# Mutating a nanobody against a Thiomonas DUF934 protein

The target is a DUF934 domain-containing protein from an unclassified Thiomonas.

Target sequence: MKFIDSSRDPWVAHDPAAQQAGQAPAYALLALQDWLGLERSQRQQLSRGSRVGLVLPNDFEVEALEAELPALALLALQFPKWTDGRAYTQARLLRLRYRFAGELRATGQVLVDMLLPLARSGFDSAQLREDQDPLAARRALEFFPGHYQADARQPLQRPAGLAWAALAEAA

Starting nanobody, numbered sequentially: QVQLQESGGGLVQPGGSLRLSCAASGSVSSITQMGWYRQPPGKQREWVATIFSSGRTKYADSVKGRFAISRDNAKNTVYLQMNDLKPEDTAVYYCNAYWSGRFSWGQGTQVTVSS

Modelled complex:
């Protein structure tokens, strides 16, 4: 698992109304409702010209996106409060049930203390809250070397998906 | 909650310059990107430029070398310096912000380039 460095992150927040001959960013991040408001041909056109990511509300039932998942490269899941567990459930479903292979990103009120549970839920990356110490984040990840391997270079489904499959069955 | 207010639009001759401003208020420390879009007459909105909290910038090909996006952190304000303006740059220019996993948009400012 990695934390987002804005000097290297390619994802640009994108206006979904930009469907004409104007250029879209190569990595376009959209609000879910803006994506869903597009005609299917417009979604296909955007996906041909750009890698597409969506920001999902944490109360959105992810099964409604099943047919869209092959066209998406990133899902940013929201933590409005650090104590809100709904995005962990979304991540588990996306990895285990729907086999989403793209990047899962934690956004919102993301604390260093959440990095290990996030990795176990199948997240690849986190946008830490502005007041969080990057050095503390690095140290937290060093205690679990398997998570680094899953985060950086591999589909997270292998190590984190297996762990969450066992936990999901127990719940 | 992040609110955005654009200003600085107006009428300018081809070859001229304008600087747009976008002032952010509210939860400004949580903003990780700000950017500009434009909507030409009778066309859909198109991406112009983005600035990241790191200071990194990206531009649409149509404006590279003519437009420069910058930020004044003390004022929580993003600027779009538009040089060598052309009639096809005529549009309503909108500011946006990405903050804490959410999007905010401004109301727009009109730029008209005509001889």
């Amino acid at each position: 698992m990695k934390f987002i460095d804005s000097s290297r992150d390619p994802w640009v927040a994108h206006d979904p109304a930009a469907q004409q001959a104007g250029q879209a960013p190569a990595y376009a991040l959209l609000a879910l409702q803006d994506w869903l408001g597009l005609e299917r041909s417009q979604r296909q056109q955007l996906s041909r010209g750009s890698r597409v990511g969506l920001v999902l509300p944490n109360d959105f039932e992810v099964e409604a996106l099943e047919a869209e998942l092959p066209a998406l490269a990133l899902l940013a899941l929201q933590f409005p409060k650090w104590t809100d567990g709904r995005a962990y459930t979304q991540a588990r479903l996306l990895r285990l049930r729907y086999r989403f292979a793209g990047e899962l990103r934690a956004t919102g009120q993301v604390l260093v203390d959440m990095l290990l549970p996030l990795a176990r839920s199948g997240f690849d990356s986190a946008q830490l809250r502005e007041d969080q110490d990057p050095l503390a984040a690095r140290r937290a990840l060093e205690f679990f070397p398997g998570h680094y391997q899953a985060d950086a270079r591999q589909p997270l489904q292998r190590p984190a998906g297996l762990a969450w499959a066992a936990l999901a069955e127990a719940a | 909650q992040v609110q955005l207010q654009e200003s600085g639009g107006g009428l300018v001759q081809p070859g001229g310059s304008l600087r747009l401003s976008c002032a952010a208020s509210g939860s400004v420390s949580s903003i990780t990107q700000m950017g500009w879009y434009r909507q030409p007459p009778g066309k859909q909105r198109e991406w112009v430029a983005t600035i990241f909290s790191s200071g990194r910038t990206k531009y649409a090909d149509s404006v590279k070398g003519r437009f420069a996006i910058s930020r004044d952190n003390a004022k929580n304000t993003v600027y779009l310096q538009m040089n060598d303006l052309k009639p096809e740059d005529t549009a309503v220019y909108y500011c946006n912000a990405y903050w804490s996993g959410r999007f905010s948009w401004g109301q727009g400012t009109q730029v008209t380039v005509s001889s």

Every structure and outcome here comes from computation, and none from measurement.

## Tryptophan in place of Phe52

With this mutation, predicted affinity rises over the starting design. Phe52, in the binder's CDR2 loop, only grazes target Ser6, Asp9, Trp11 and Val12. Tryptophan rests against Ser6 and Val12, probably because its larger ring spans a gap that phenylalanine leaves open.

Elsewhere, binder Ser29 gains a hydrogen bond to target Glu130 and binder Asn96 gains one to the backbone of target Ala13, while binder Lys58 loses its bond to target Pro10. Trp52 is carried forward.

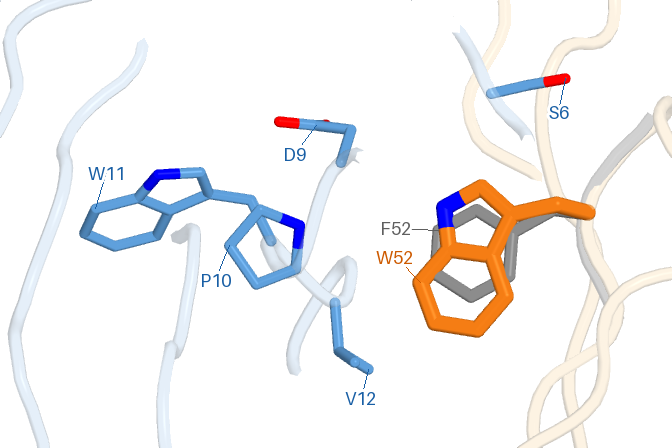
Tryptophan (orange) in place of Phe52 (gray), with target residues in blue, including Ser6 and Val12. Throughout, dashed lines are the polar contacts of just the one model drawn; the discussion ignores those that don't recur across predictions.

## Threonine in place of Ser53, glycine in place of Arg56

This mutant underperforms the best design so far by a wide margin in silico. In CDR2, Ser53 hydrogen-bonds to target Ser6, while Arg56 bonds to the target backbone at Ser7 and Asp9 and lies against Ser7 and Arg8. The mutant cannot be placed reliably. Glycine has none of arginine's reach, though threonine's extra methyl may also contribute.

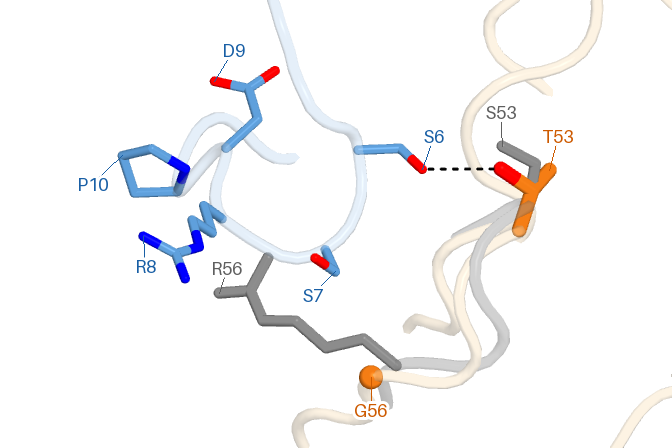
Threonine in place of Ser53 and glycine in place of Arg56, beside target Ser6 through Pro10.

## Asparagine in place of Ser30, leucine in place of Gln33, threonine in place of Gly101

Predicted affinity falls sharply, and the new contacts are uncertain. Binder Ser30 and Gly101 make only glancing contact, but Gln33, in CDR1, hydrogen-bonds to the target backbone at Trp11 and Ala13. A leucine side chain cannot make those bonds, which is one plausible cause among three simultaneous changes.

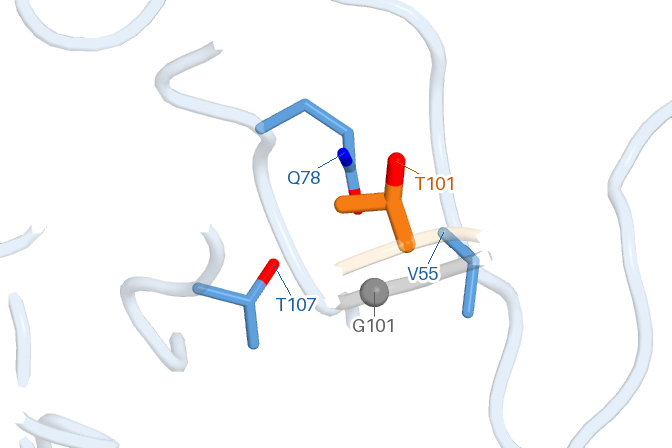
Threonine in place of Gly101, overlaid on the earlier pose near target Val55, Gln78 and Thr107.

## Phenylalanine in place of Trp52, serine in place of Gly101

The modelled interaction gets weaker. Ser101, in CDR3, gains packing and a backbone hydrogen bond with target Gln78, but Phe52 again only brushes target Ser6 and Val12. Binder Gln33 and Asn96 each lose a contact with target Ala13, and binder Phe103 loses one with target Leu29. Since tryptophan helps on its own, its removal probably explains at least part of the decline. Trp52 and Gly101 stay.

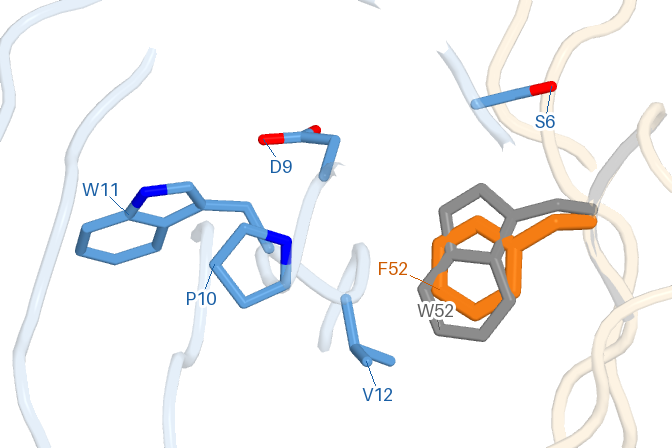
Phenylalanine in place of Trp52, near target Ser6, Asp9, Trp11 and Val12.

## Asparagine in place of Ser29, arginine in place of Gly101, glycine in place of Phe103

This combination is strongly disfavored by the calculation, which finds no dependable binding mode. Binder Phe103 covers a hydrophobic patch formed by target Ala13, Leu29, Leu30, Ala31 and Val55, and glycine would leave much of it bare. A bulky arginine at 101, or disturbance of the bond from binder Ser29 to target Glu130, could add to the cost.

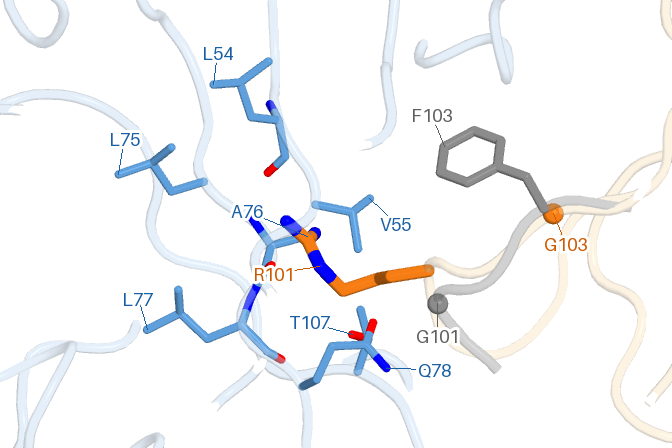
Arginine in place of Gly101 and glycine in place of Phe103, overlaid on the earlier pose near target Val55 and Gln78.

## Tryptophan in place of Gln33, phenylalanine in place of Asn96, valine in place of Tyr98

Predicted affinity decreases greatly. All three original binder residues meet target Ala13: Gln33 and Asn96 bond to its backbone, and Tyr98 packs against it and target Leu29 and Val55. Losing two amides and a broad ring may undo this cluster, but without a trustworthy structure or single mutants, the effects cannot be separated.

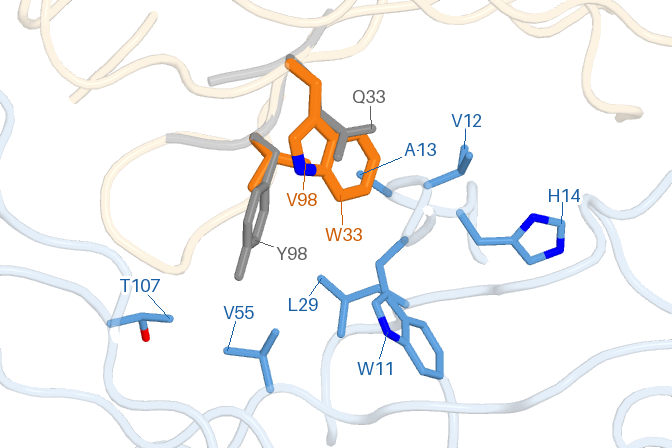
Tryptophan in place of Gln33 and valine in place of Tyr98, overlaid on the earlier pose near target Ala13 and Leu29.

## Threonine in place of both Ser54 and Arg56

Here the modelled interaction gets much weaker, and the binder's position is unresolved. Binder Ser54 nestles against target Ser6 and Ser7 and hydrogen-bonds to both. A branched side chain may crowd that spot, while threonine at 56 is probably too short to replace arginine's bonds to the target backbone.

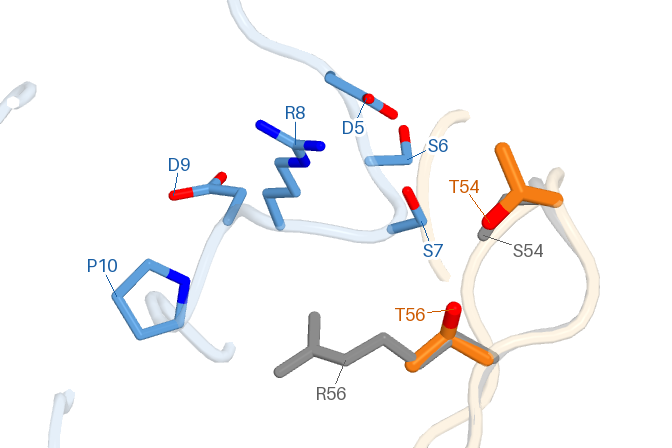
Threonine in place of Ser54 and Arg56, beside target Asp5 through Pro10.

## Phenylalanine in place of Tyr98

Predicted affinity falls steeply, and no convincing complex emerges. Tyr98, in CDR3, lies against target Ala13, Leu29 and Val55, a surface that should also suit phenylalanine. Only the hydroxyl is removed, and it has no identified hydrogen bond to the target, so the contacts do not explain this result.

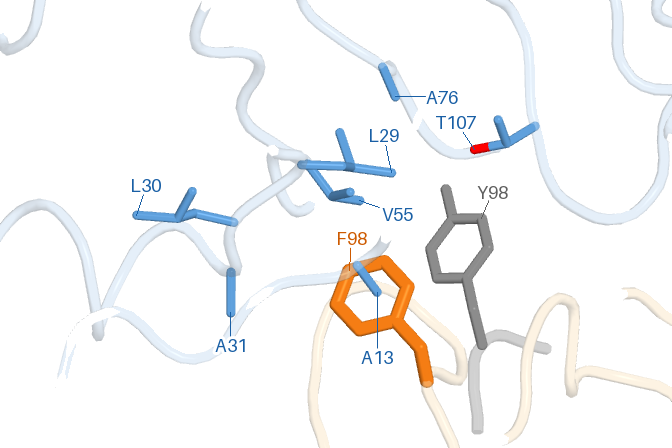
Phenylalanine in place of Tyr98, near target Ala13, Leu29 and Val55.

## Proline in place of Ser53

The calculation heavily disfavors this mutant and leaves its placement in doubt. Proline lacks the hydroxyl with which binder Ser53 bonds to target Ser6. It also restricts the backbone, which could distort the CDR2 turn.

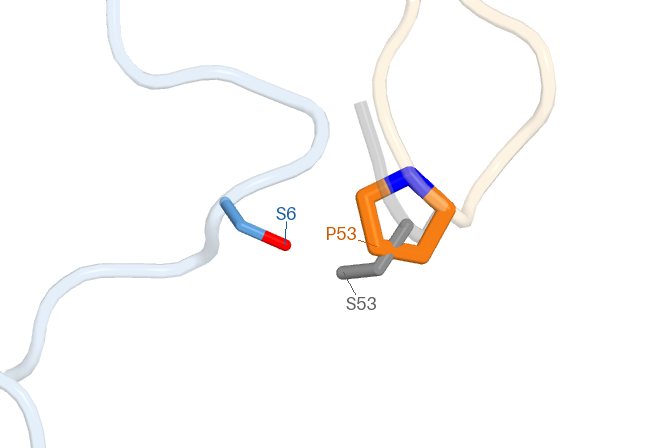
Proline in place of Ser53, next to target Ser6.

## Isoleucine in place of Phe103

This mutant markedly underperforms in silico, with no reliable contacts to inspect. Isoleucine is hydrophobic, but smaller and branched. The target patch around Leu29, Ala31 and Val55 seems to need the breadth of the binder's flat aromatic ring.

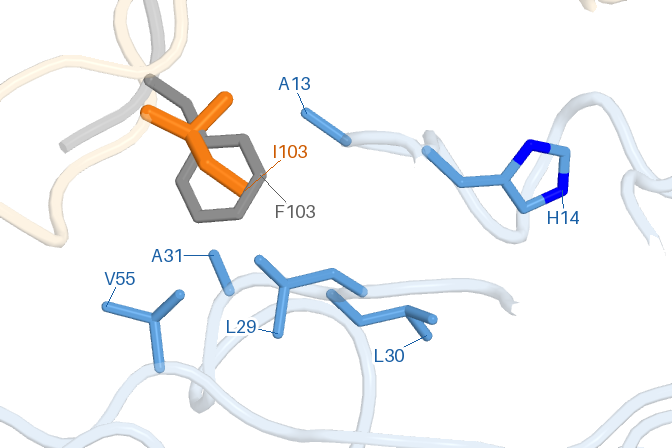
Isoleucine in place of Phe103, near target Ala13, Leu29, Ala31 and Val55.

## Histidine in place of Trp52, tyrosine in place of Arg56

A large decrease in predicted affinity follows, and the complex is poorly defined. Histidine offers less surface than tryptophan to target Ser6 and Val12, and tyrosine is unlikely to reproduce arginine's bonds to the target backbone at Ser7 and Asp9. Either loss could be responsible.

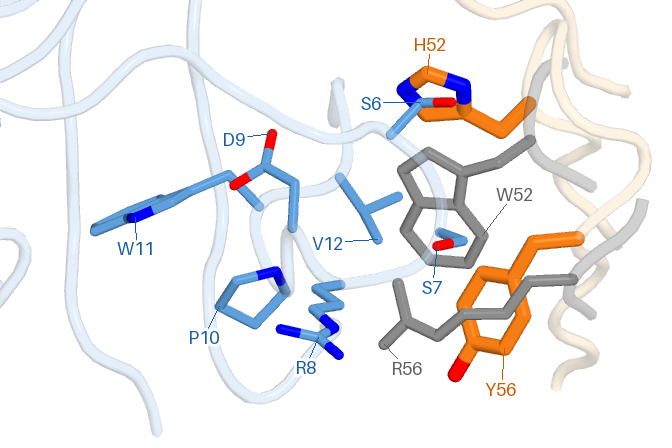
Histidine in place of Trp52 and tyrosine in place of Arg56, along target Ser6 through Val12.

## Glycine in place of Tyr98

The modelled interaction becomes far weaker, without a settled orientation. Glycine removes the whole binder side chain that meets target Ala13, Leu29 and Val55, probably leaving a gap and loosening CDR3.

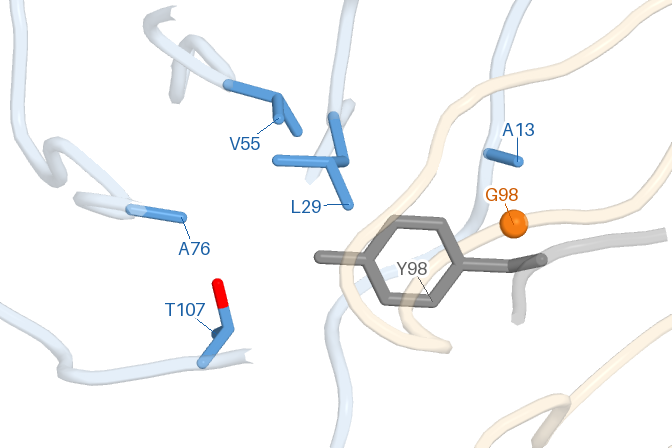
Glycine in place of Tyr98, near target Ala13, Leu29 and Val55.

## Phenylalanine in place of Gln33, proline in place of Ser54, asparagine in place of Ser100

Predicted affinity falls far below that of the best design so far. Binder Ser100 only skims target Gly108, whereas binder Gln33 and Ser54 hydrogen-bond to the target backbone. Phenylalanine and proline have no polar side-chain groups to do so, a plausible explanation that the mutant's uncertain structure cannot confirm.

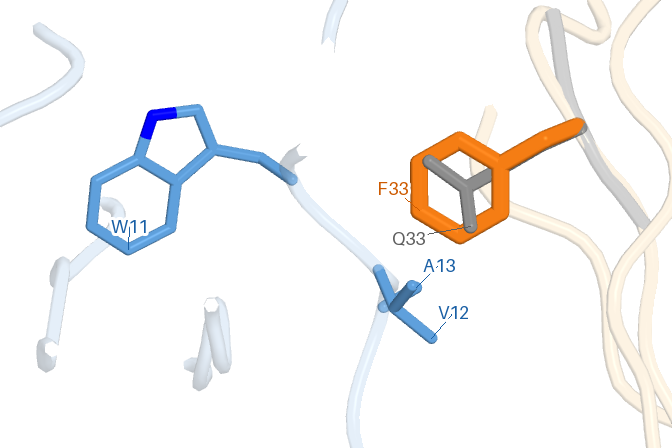
Phenylalanine in place of Gln33, overlaid on the earlier pose beside target Trp11, Val12 and Ala13.

## Aspartate in place of Ser30, asparagine in place of Arg56

This pair is sharply disfavored by the calculation and yields no credible arrangement. Aspartate would put a negative charge near target Glu130, which binder Ser30 lightly touches. Asparagine is shorter than arginine and may not reach the target backbone at Ser7 and Asp9.

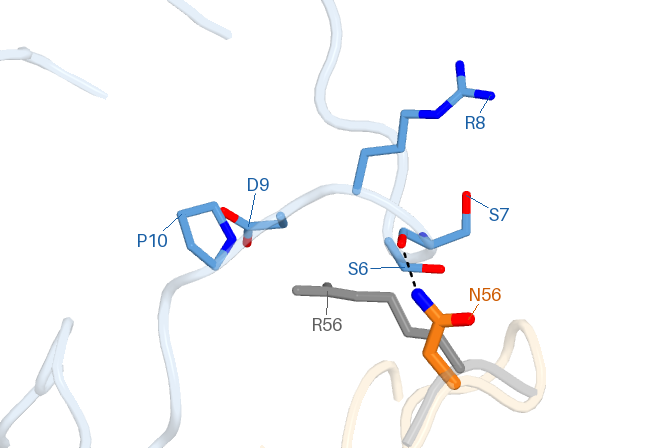
Asparagine in place of Arg56, near target Ser7, Arg8 and Asp9.

## Serine in place of Thr32, glutamate in place of Ser100

This mutant outperforms the best design so far in silico. Where binder Ser100 only skims target Gly108, the longer glutamate hydrogen-bonds to target Gln109, whose amide is a natural partner for a carboxylate.

In CDR1, Thr32 has a faint contact with target Gln127, Ser32 has no steady partner, and Ser29 loses its bond to target Glu130. The new Gln109 bond is the likelier source of the gain, though neither mutation is tested alone. Both join Trp52.

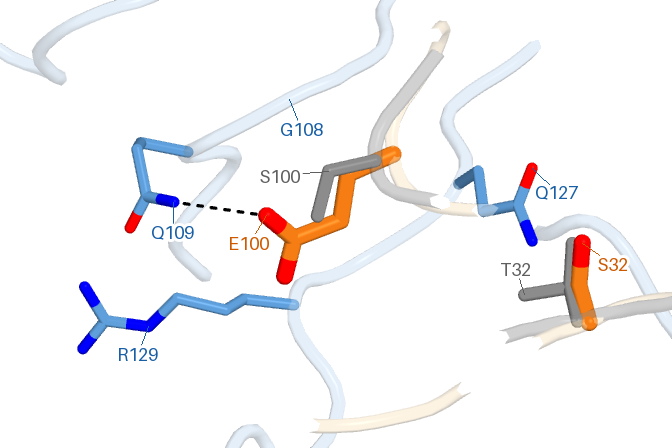
Serine in place of Thr32 and glutamate in place of Ser100, near target Gly108, Gln109 and Gln127.

## Alanine in place of Ser30, tyrosine in place of Asn96, lysine in place of Arg102

Predicted affinity increases. Binder Ala30 sits against target Glu130, which serine hardly reaches, and binder Tyr96 trades asparagine's bond to the backbone of target Ala13 for packing against that residue. Neither arginine nor lysine at 102 steadily touches the target.

Binder Gln33, Trp47 and Trp105 lose packing with target Ala13, Ala24 and Pro16, respectively. The new contacts may outweigh these losses, but no single mutation can be credited. All three are kept.

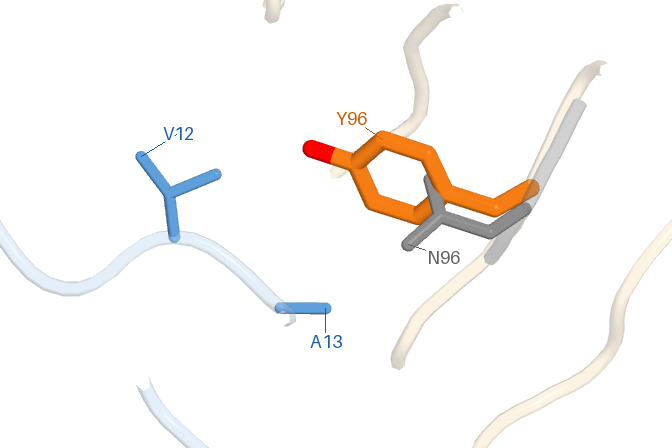
Tyrosine in place of Asn96, beside target Val12 and Ala13.

## Threonine in place of Tyr98

The modelled interaction weakens drastically, and the binder has no well-defined position. In the best design so far, Tyr98 packs against target Ala13 and Leu29. Threonine offers a hydroxyl but presumably lacks the reach and surface of the ring. Tyr98 stays.

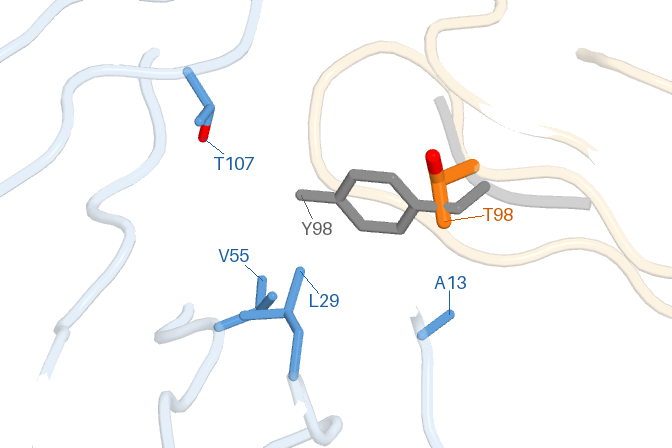
Threonine in place of Tyr98, near target Ala13, Leu29 and Val55.

## What this target wants from a binder

The best design overall carries Ala30, Ser32, Trp52, Tyr96, Glu100 and Lys102. It far outperforms the starting nanobody in silico, and its interface is predicted with confidence.

Final sequence: QVQLQESGGGLVQPGGSLRLSCAASGSVSAISQMGWYRQPPGKQREWVATIWSSGRTKYADSVKGRFAISRDNAKNTVYLQMNDLKPEDTAVYYCYAYWEGKFSWGQGTQVTVSS

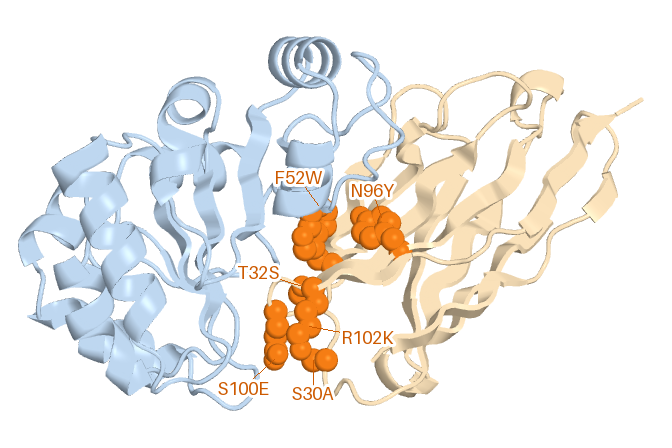
The final complex, with the target pale blue, the binder pale orange and the mutated side chains as orange spheres.

The predictions favor aromatic side chains over the target's strands: binder Tyr98 and Phe103 on the patch around target Ala13 and Leu29, and binder Trp52 against target Val12. Binder Tyr96, Ala30 and Glu100 add contacts, but are supported only in combination with other mutations.

Along target Ser6 through Ala13, the predictions favor hydrogen-bonding side chains: glutamine at binder position 33, small serines at 53 and 54, and a long arginine at 56. Of these, only Ser53 is tested alone. Framework Tyr37, Arg45, Trp47 and Trp105 extend the modelled interface, including a salt bridge from Arg45 to target Asp15, and are never varied.

The calculations argue against smaller side chains at binder positions 52 and 103, proline at 53, and combinations that replace Gln33 or Arg56. They also disfavor every replacement tried for Tyr98, even phenylalanine.